The target is a bacteriophage T5 Orf172 DNA-binding domain-containing protein from Pseudomonadota.

Target sequence: MESNEIVYVLSNAAMPGILKIGRTTQKGVEDRMSQLYSTGVPLPFDCEYAAMVDDCQKVESALHTAFGPYRINPKREFFEIEAEQAIAVLKLLKLEDVTPEIAADLNKGVTSSEKASAEKVKKQRRPRMDFHEMGIPDGSTLNFEDNVSTVEVCSNRNVLHEGEVTNLTAVTRKLLNNDYDVRPGPRWSFNGELLTEVYQATYGDED

Starting minibinder sequence: ETVFAQYKRDYKRRMKEYINKVFEDVPESEFSDSELDELFIRAQKRFNRMMRREFRRKVREDMARQ

The predicted pose of the binder on its target:
Amino acid sequence: MESNEIVYVLSNAAMPGILKIGRTTQKGVEDRMSQLYSTGVPLPFDCEYAAMVDDCQKVESALHTAFGPYRINPKREFFEIEAEQAIAVLKLLKLEDVTPEIAADLNKGVTSSEKASAEKVKKQRRPRMDFHEMGIPDGSTLNFEDNVSTVEVCSNRNVLHEGEVTNLTAVTRKLLNNDYDVRPGPRWSFNGELLTEVYQATYGDED
Amino acid sequence: ETVFAQYKRDYKRRMKEYINKVFEDVPESEFSDSELDELFIRAQKRFNRMMRREFRRKVREDMARQ
Repeated sequence: MESNEIVYVLSNAAMPGILKIGRTTQKGVEDRMSQLYSTGVPLPFDCEYAAMVDDCQKVESALHTAFGPYRINPKREFFEIEAEQAIAVLKLLKLEDVTPEIAADLNKGVTSSEKASAEKVKKQRRPRMDFHEMGIPDGSTLNFEDNVSTVEVCSNRNVLHEGEVTNLTAVTRKLLNNDYDVRPGPRWSFNGELLTEVYQATYGDED
Repeated sequence: ETVFAQYKRDYKRRMKEYINKVFEDVPESEFSDSELDELFIRAQKRFNRMMRREFRRKVREDMARQ
């Protein structure tokens, strides 16, 4: 993988919803990836996608221009976009998907302690959803993903569904007809906003 | 309008303003790319913590009026 023309899309758990879009043509791509990491960065970068392309400078420049409205500051290559937006373009232009290779190279300079810290953040047990902490008062209607089913919030943790006091997880399981629990947050909304988004605003990762 | 709707409406503008202020007087030639990335990531983390603290406070105030 020496002297390759690569465009990469990186994420960082410290900055949810923000991506770095960059390129490398350097011999020893491994060395370039280790430069992206330093002991001062709160958490290591993760590779969302990386592609070998015909002209990485031109491809990178085109992506920076196309996503310019979402660029947070002109001095750094960070964009508030979904990874799929950049990946969709790169899939049209790629000569080869080199994501596994770049991900491996990113990890070579990371200590065991730093890897454990990053995994802890990714796997951190999240607080239980509390409707009142999230700004959702009793009497509020929550809408299910099917755009038909609803519940009414009746306490900090409970809802009314078909006249019965229950919890959102139980209702979700019932509506999906599953034998196992599924997360309710991505499947329910309040005033058109996914509970996952309200949850993140309320509890998010403070580390 | 809900407290969350206000939070969401202001988030992008305030984030860009905050990050721009952090970088306003940064001489790029005196810092490595990794140092500038570190500054950005730490500033973003600090901004998110500030916004979350403000959101939680406003929710508590709003719920107390209920």

All structures and binding outcomes here are computed predictions, with no measured affinities behind them.

## Trial 1: Asn20 and Ile41

What do N20S and I41F do to the starting design, the first parent?

They are predicted to weaken binding greatly and are dropped. In the parent, binder Asn20 hydrogen-bonds to target Asn73, and binder Ile41 rests against target Met15, Pro42 and Phe45. The variant cannot be placed reliably on the target. Phenylalanine may be too bulky here, but either mutation could be responsible.

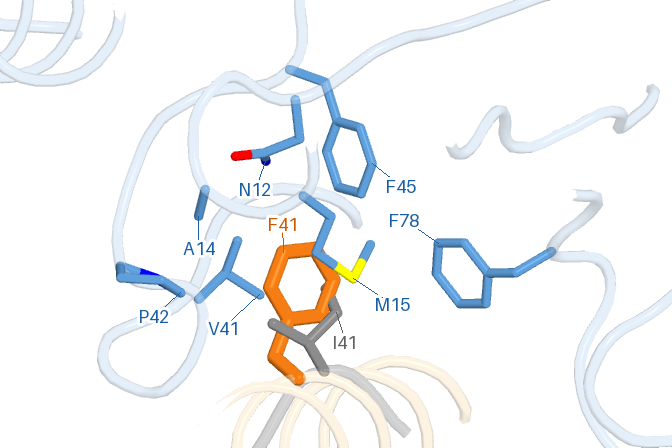
I41F is shown with the old side chain gray, the new one orange and target residues, including Met15, Pro42 and Phe45, blue. In every panel, a dashed line is a polar contact in that particular model; a bond that most other predictions lack is treated as absent in the text.

## Trial 2: Glu38 and Ile41

How do E38L and I41V fare in the binder's second helix?

The variant is a better predicted binder and becomes the parent. Binder Glu38 lies against target Gly40, whereas leucine reaches target Leu36 and Val41, plausibly a better hydrophobic match. The binder's smaller Val41 keeps target Met15 and Phe45 but gives up Pro42. Neither mutation can be credited alone.

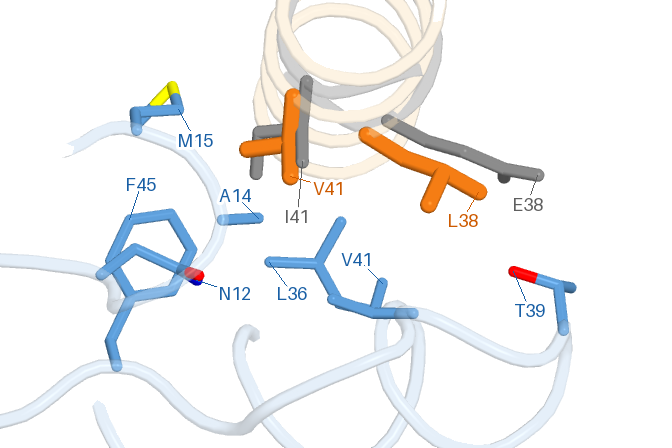
I41V and E38L appear with target Met15, Leu36, Val41 and Phe45.

## Trial 3: Ile19, Gln44 and Lys45

What follows from combining I19M, Q44Y and K45M?

Together they are predicted to strengthen binding, and all are carried forward. Binder position 19 retains target Ile72 and Asn73, adding a hydrogen bond from its backbone to Asn73. Position 44 still meets target Met15 and Ile18, and position 45 target Ala14 and Pro42. Those nonpolar partners may suit tyrosine and methionine better than glutamine and lysine.

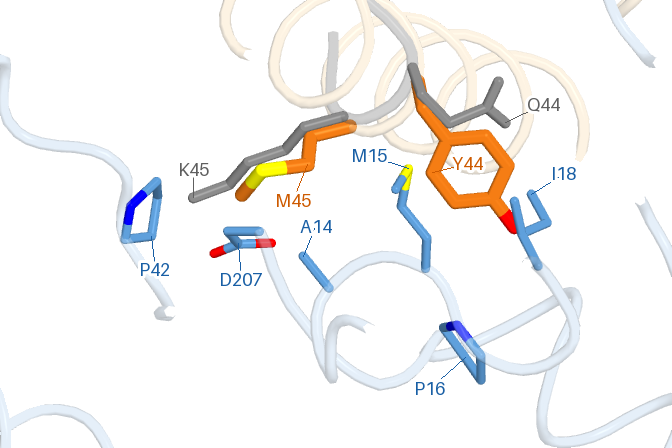
Q44Y and K45M are drawn beside target Ala14, Met15, Ile18 and Pro42.

## Trial 4: Tyr7 and Arg49

What happens with Y7F and R49L?

The result is a far poorer predicted binder, so the parent stays. Binder Tyr7 touches target Ala201, while binder Arg49 only grazes target Asp207. The mutations remove a hydroxyl and a positive charge, but these modest contacts do not explain why the variant has no dependable binding position.

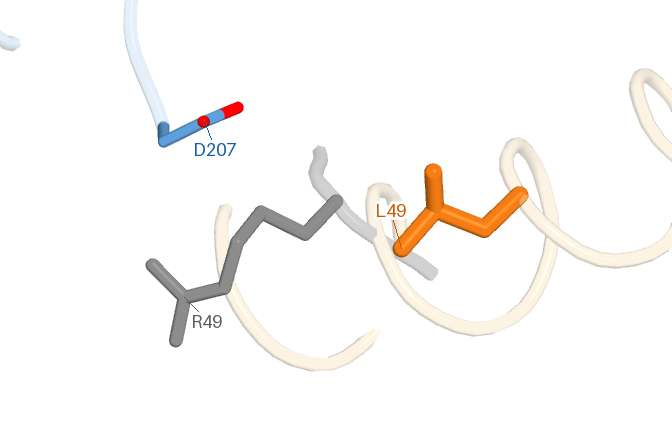
R49L is laid onto the parent's pose beside target Asp207.

## Trial 5: Met19 and Ser34

How does the parent respond to M19N and S34L?

Predicted binding is about the same, and neither is kept. Binder Asn19 retains target Ile72 and adds a side-chain hydrogen bond to target Asn73. Binder Leu34 trades serine's hydrogen bond to the target Arg32 backbone for contact with target Met33 and Leu36. Elsewhere, binder Arg52 leaves target Thr202 and Tyr203, so gains and losses may cancel.

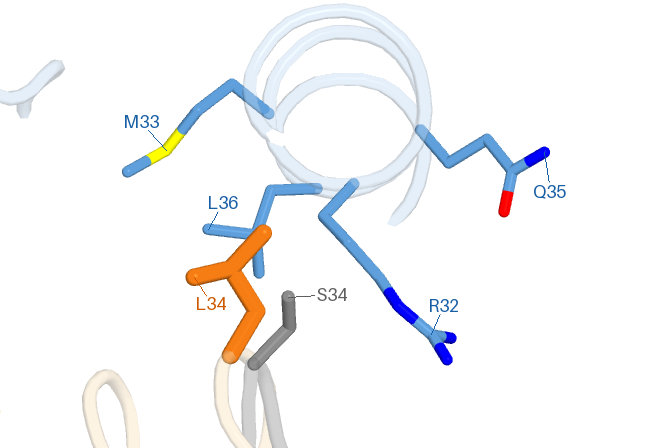
S34L is shown with target Arg32, Met33 and Leu36.

## Trial 6: Tyr7, Asn20 and Glu28

What comes of Y7I, N20S and E28D?

This set is predicted to weaken binding sharply and is discarded. In the parent, these binder positions meet target Ala201, Asn73 and Lys75, respectively, while the variant's placement is uncertain. A second large loss involving N20S suggests that asparagine's hydrogen bonding matters, although neither trial isolates it.

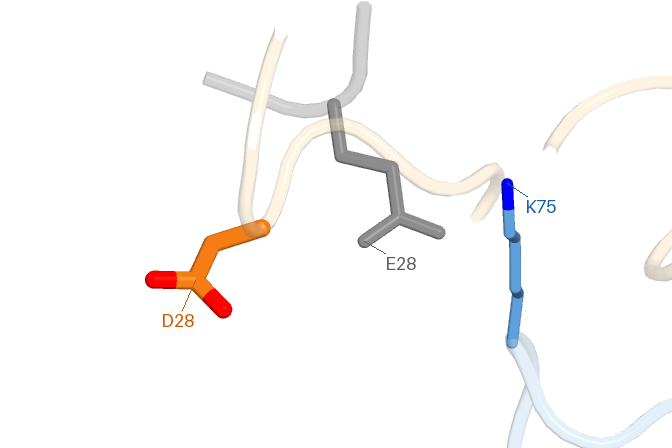
E28D is overlaid on the parent's pose near target Lys75.

## Trial 7: Phe40 and Phe55

What if F40R and F55L replace two aromatic residues in the binder's second helix?

They yield a much poorer predicted binder, and the parent stands. Binder Phe40 nestles among target Met15, Ile72, Arg76 and Phe78, and binder Phe55 lies on target Ala201 and Thr202. No reliable complex emerges for the variant. Arginine would plausibly bring charge into a largely hydrophobic site beside another arginine, though F55L may also contribute.

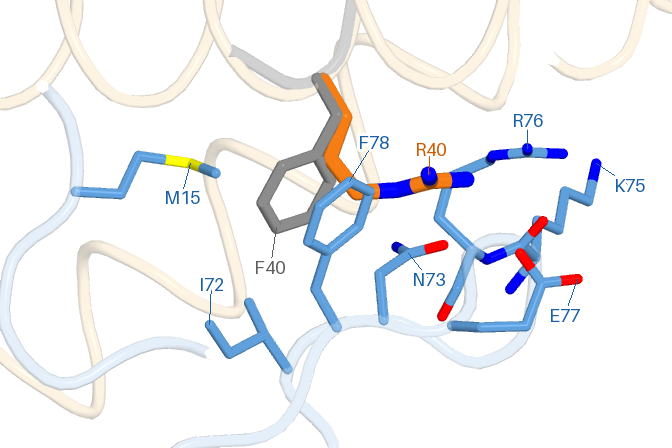
F40R is laid onto the parent's pose among target Met15, Ile72, Arg76 and Phe78.

## Trial 8: Leu36 and Val59

What is the effect of larger side chains, through L36Y and V59L?

The pair is predicted to weaken binding and is not kept. Binder position 36 still touches target Arg76, and position 59 target Met134 and Gly135. The losses lie elsewhere: binder Met19, Glu28 and Arg52 part from target Ile72, Lys75 and Thr202, respectively. The added bulk may shift the binder without winning new partners.

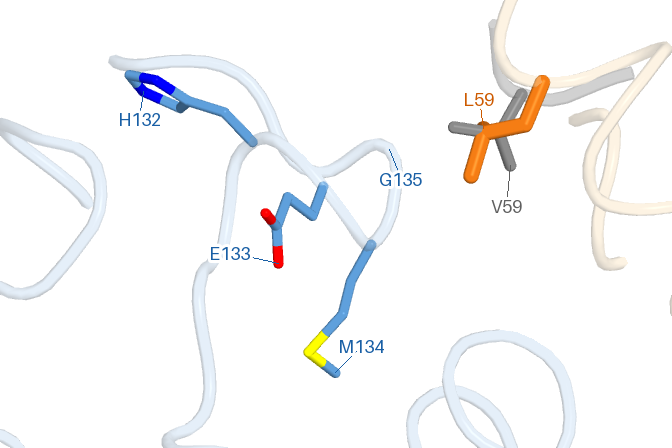
V59L appears beside target Met134 and Gly135.

## Trial 9: Asp37 and Met45

Where do D37N and M45V lead?

They give a poorer predicted binder, leaving the parent in place. Binder Asp37 forms salt bridges with target Lys20 and Arg76. Neutral asparagine loses both, though it hydrogen-bonds to Arg76 and avoids a like charge near target Glu77. Binder Val45 scarcely reaches target Ala14 and loses target Pro42. Both lost charge and shorter reach may matter.

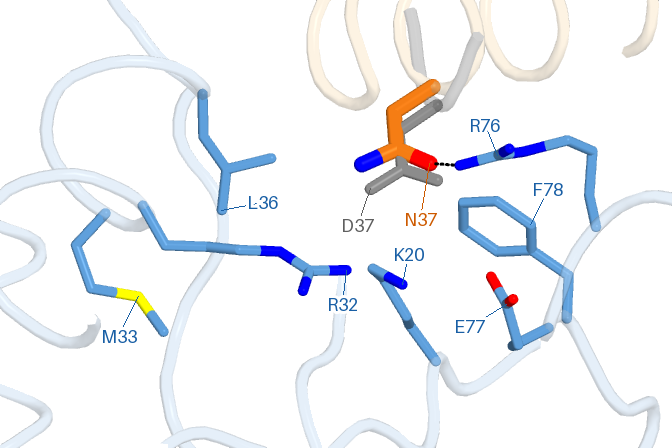
D37N is drawn with target Lys20, Arg76, Glu77 and Phe78.

## Trial 10: Phe23, Glu24 and Ser34

How do F23M, E24D and S34D compare with the parent?

They leave predicted binding essentially unchanged and are not adopted. Binder Met23 preserves phenylalanine's contact with target Arg76 and its backbone hydrogen bond to target Lys75. Binder Asp24 and Asp34 gain salt bridges to target Lys75 and Arg32, respectively. These may merely repay the cost of drawing charges away from water.

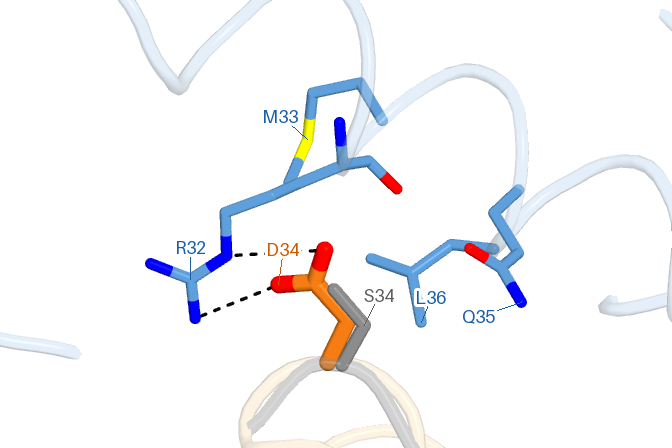
S34D is shown near target Arg32 and Leu36.

## Trial 11: Lys16, Val41 and Arg52

What do K16R, V41E and R52K do together?

They are predicted to weaken binding severely and are dropped. In the parent, binder Lys16 hardly engages the target, binder Val41 meets target Met15 and Phe45, and binder Arg52 leans on target Thr202 and Tyr203. Glutamate's charge in the hydrophobic site is a likely cause, but the variant has no trustworthy pose to confirm it.

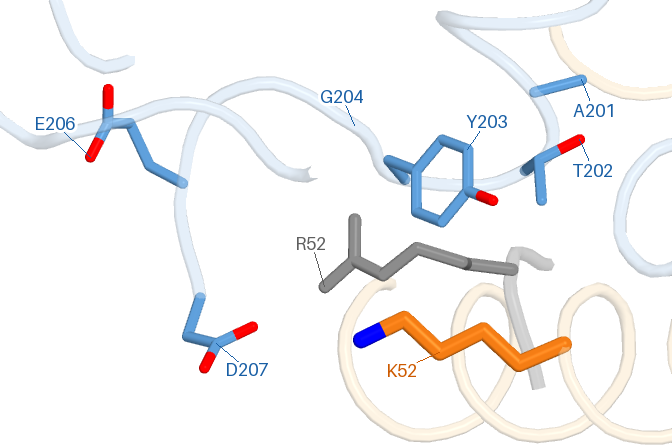
R52K is overlaid on the parent's pose by target Thr202, Tyr203 and Asp207.

## Trial 12: Phe40 and Arg56

What results from F40D and R56K?

A far poorer predicted binder results, and the parent is retained. Binder Asp40 hydrogen-bonds to target Asn73 but loses phenylalanine's contacts with target Met15 and Ile72. Binder Lys56 lacks arginine's salt bridge to target Glu133 and its hydrogen bond to the target Thr202 backbone. Position 40 seems to disfavor either charge, though both sites could share the blame.

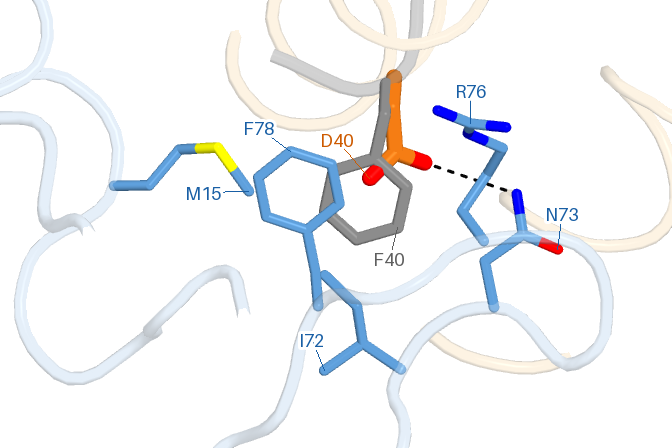
F40D appears among target Met15, Ile72, Asn73, Arg76 and Phe78.

## Trial 13: Phe23, Leu36 and Met45

How does the design fare with F23S, L36Q and M45F?

It is a poorer predicted binder and is set aside. Binder Ser23 hydrogen-bonds to target Asn73 but loses target Lys75 and Arg76. Binder Gln36 adds a hydrogen bond to that same Arg76, while binder Phe45 keeps target Pro42 without Ala14. The new polar contacts apparently do not make up for lost packing.

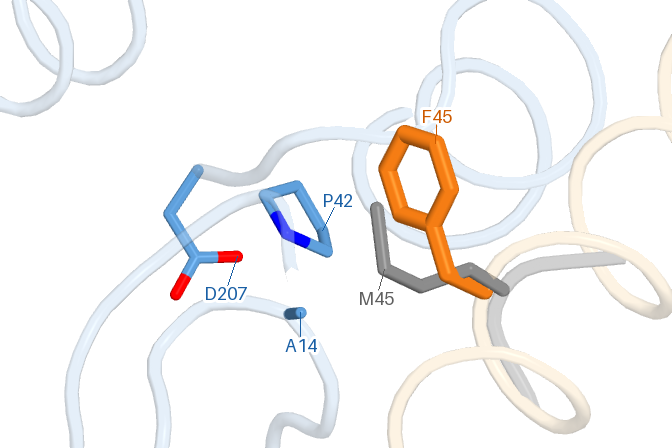
M45F is drawn beside target Ala14, Pro42 and Asp207.

## Trial 14: Phe23 and Val26

What about F23D and V26I, where the binder's first helix meets its loop?

These mutations are predicted to weaken binding greatly, so neither is kept. Binder Val26 has no lasting target contact in the parent, whereas binder Phe23 engages target Lys75 and Arg76. The variant's docking is unresolved, but the methionine and serine trials also fit a preference for a large nonpolar residue at position 23.

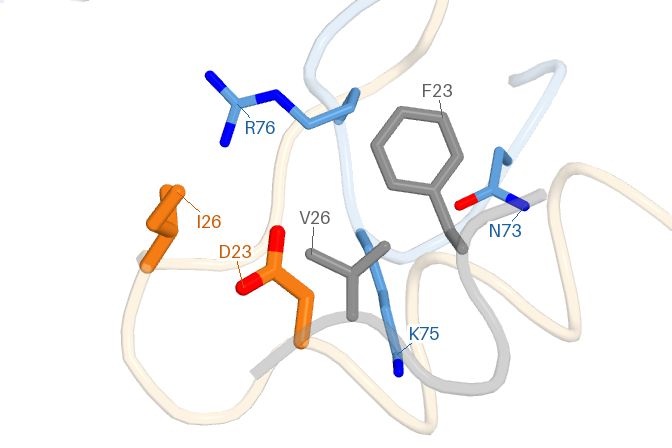
F23D and V26I are laid onto the parent's pose near target Asn73, Lys75 and Arg76.

## Trial 15: Met15 and Phe31

What changes with M15R and F31S in the binder?

The pair is predicted to strengthen binding and is carried forward. Binder Arg15 keeps methionine's contact with target Ile72 and adds a salt bridge to target Glu80, so it plausibly supplies both packing and complementary charge. Binder Ser31 only brushes target Arg76 and Glu77, where phenylalanine has no steady contact. The loop may also contribute, since the backbones of binder Glu24 and Val26 gain hydrogen bonds to target Lys75, although binder Asp33 loses salt bridges to target Arg32 and Arg76.

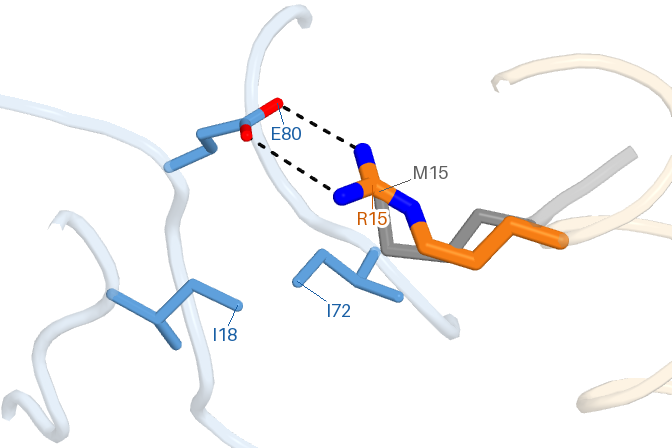
M15R is shown with target Ile18, Ile72 and Glu80.

## What the predictions favor

The best design overall carries M15R, I19M, F31S, E38L, I41V, Q44Y and K45M, and is a far better predicted binder than the start.

Final sequence: ETVFAQYKRDYKRRRKEYMNKVFEDVPESESSDSELDLLFVRAYMRFNRMMRREFRRKVREDMARQ

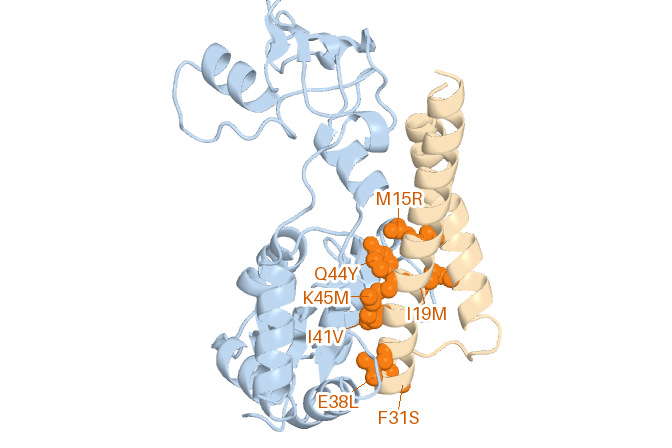
The final complex shows the target in pale blue and the binder in pale orange, with mutated side chains as orange spheres.

What does this target want from a binder?

The predictions favor a hydrophobic face on the binder's second helix: Leu38, Phe40, a compact Val41, Tyr44 and a flexible Met45, covering the target surface around Met15. Around it, they favor complementary charges, with binder Asp37 facing target Lys20 and Arg76, binder Arg15 facing target Glu80, and binder Arg56 facing target Glu133. The target loop from Ile72 to Arg76 appears to suit binder Asn20 and a large nonpolar side chain at position 23.

Because the mutations come in groups, these preferences are inferences. The predictions argue against charge at binder position 40, an aromatic or acidic residue at 41, small polar residues at 23, serine at 20 and a neutral replacement for Asp37.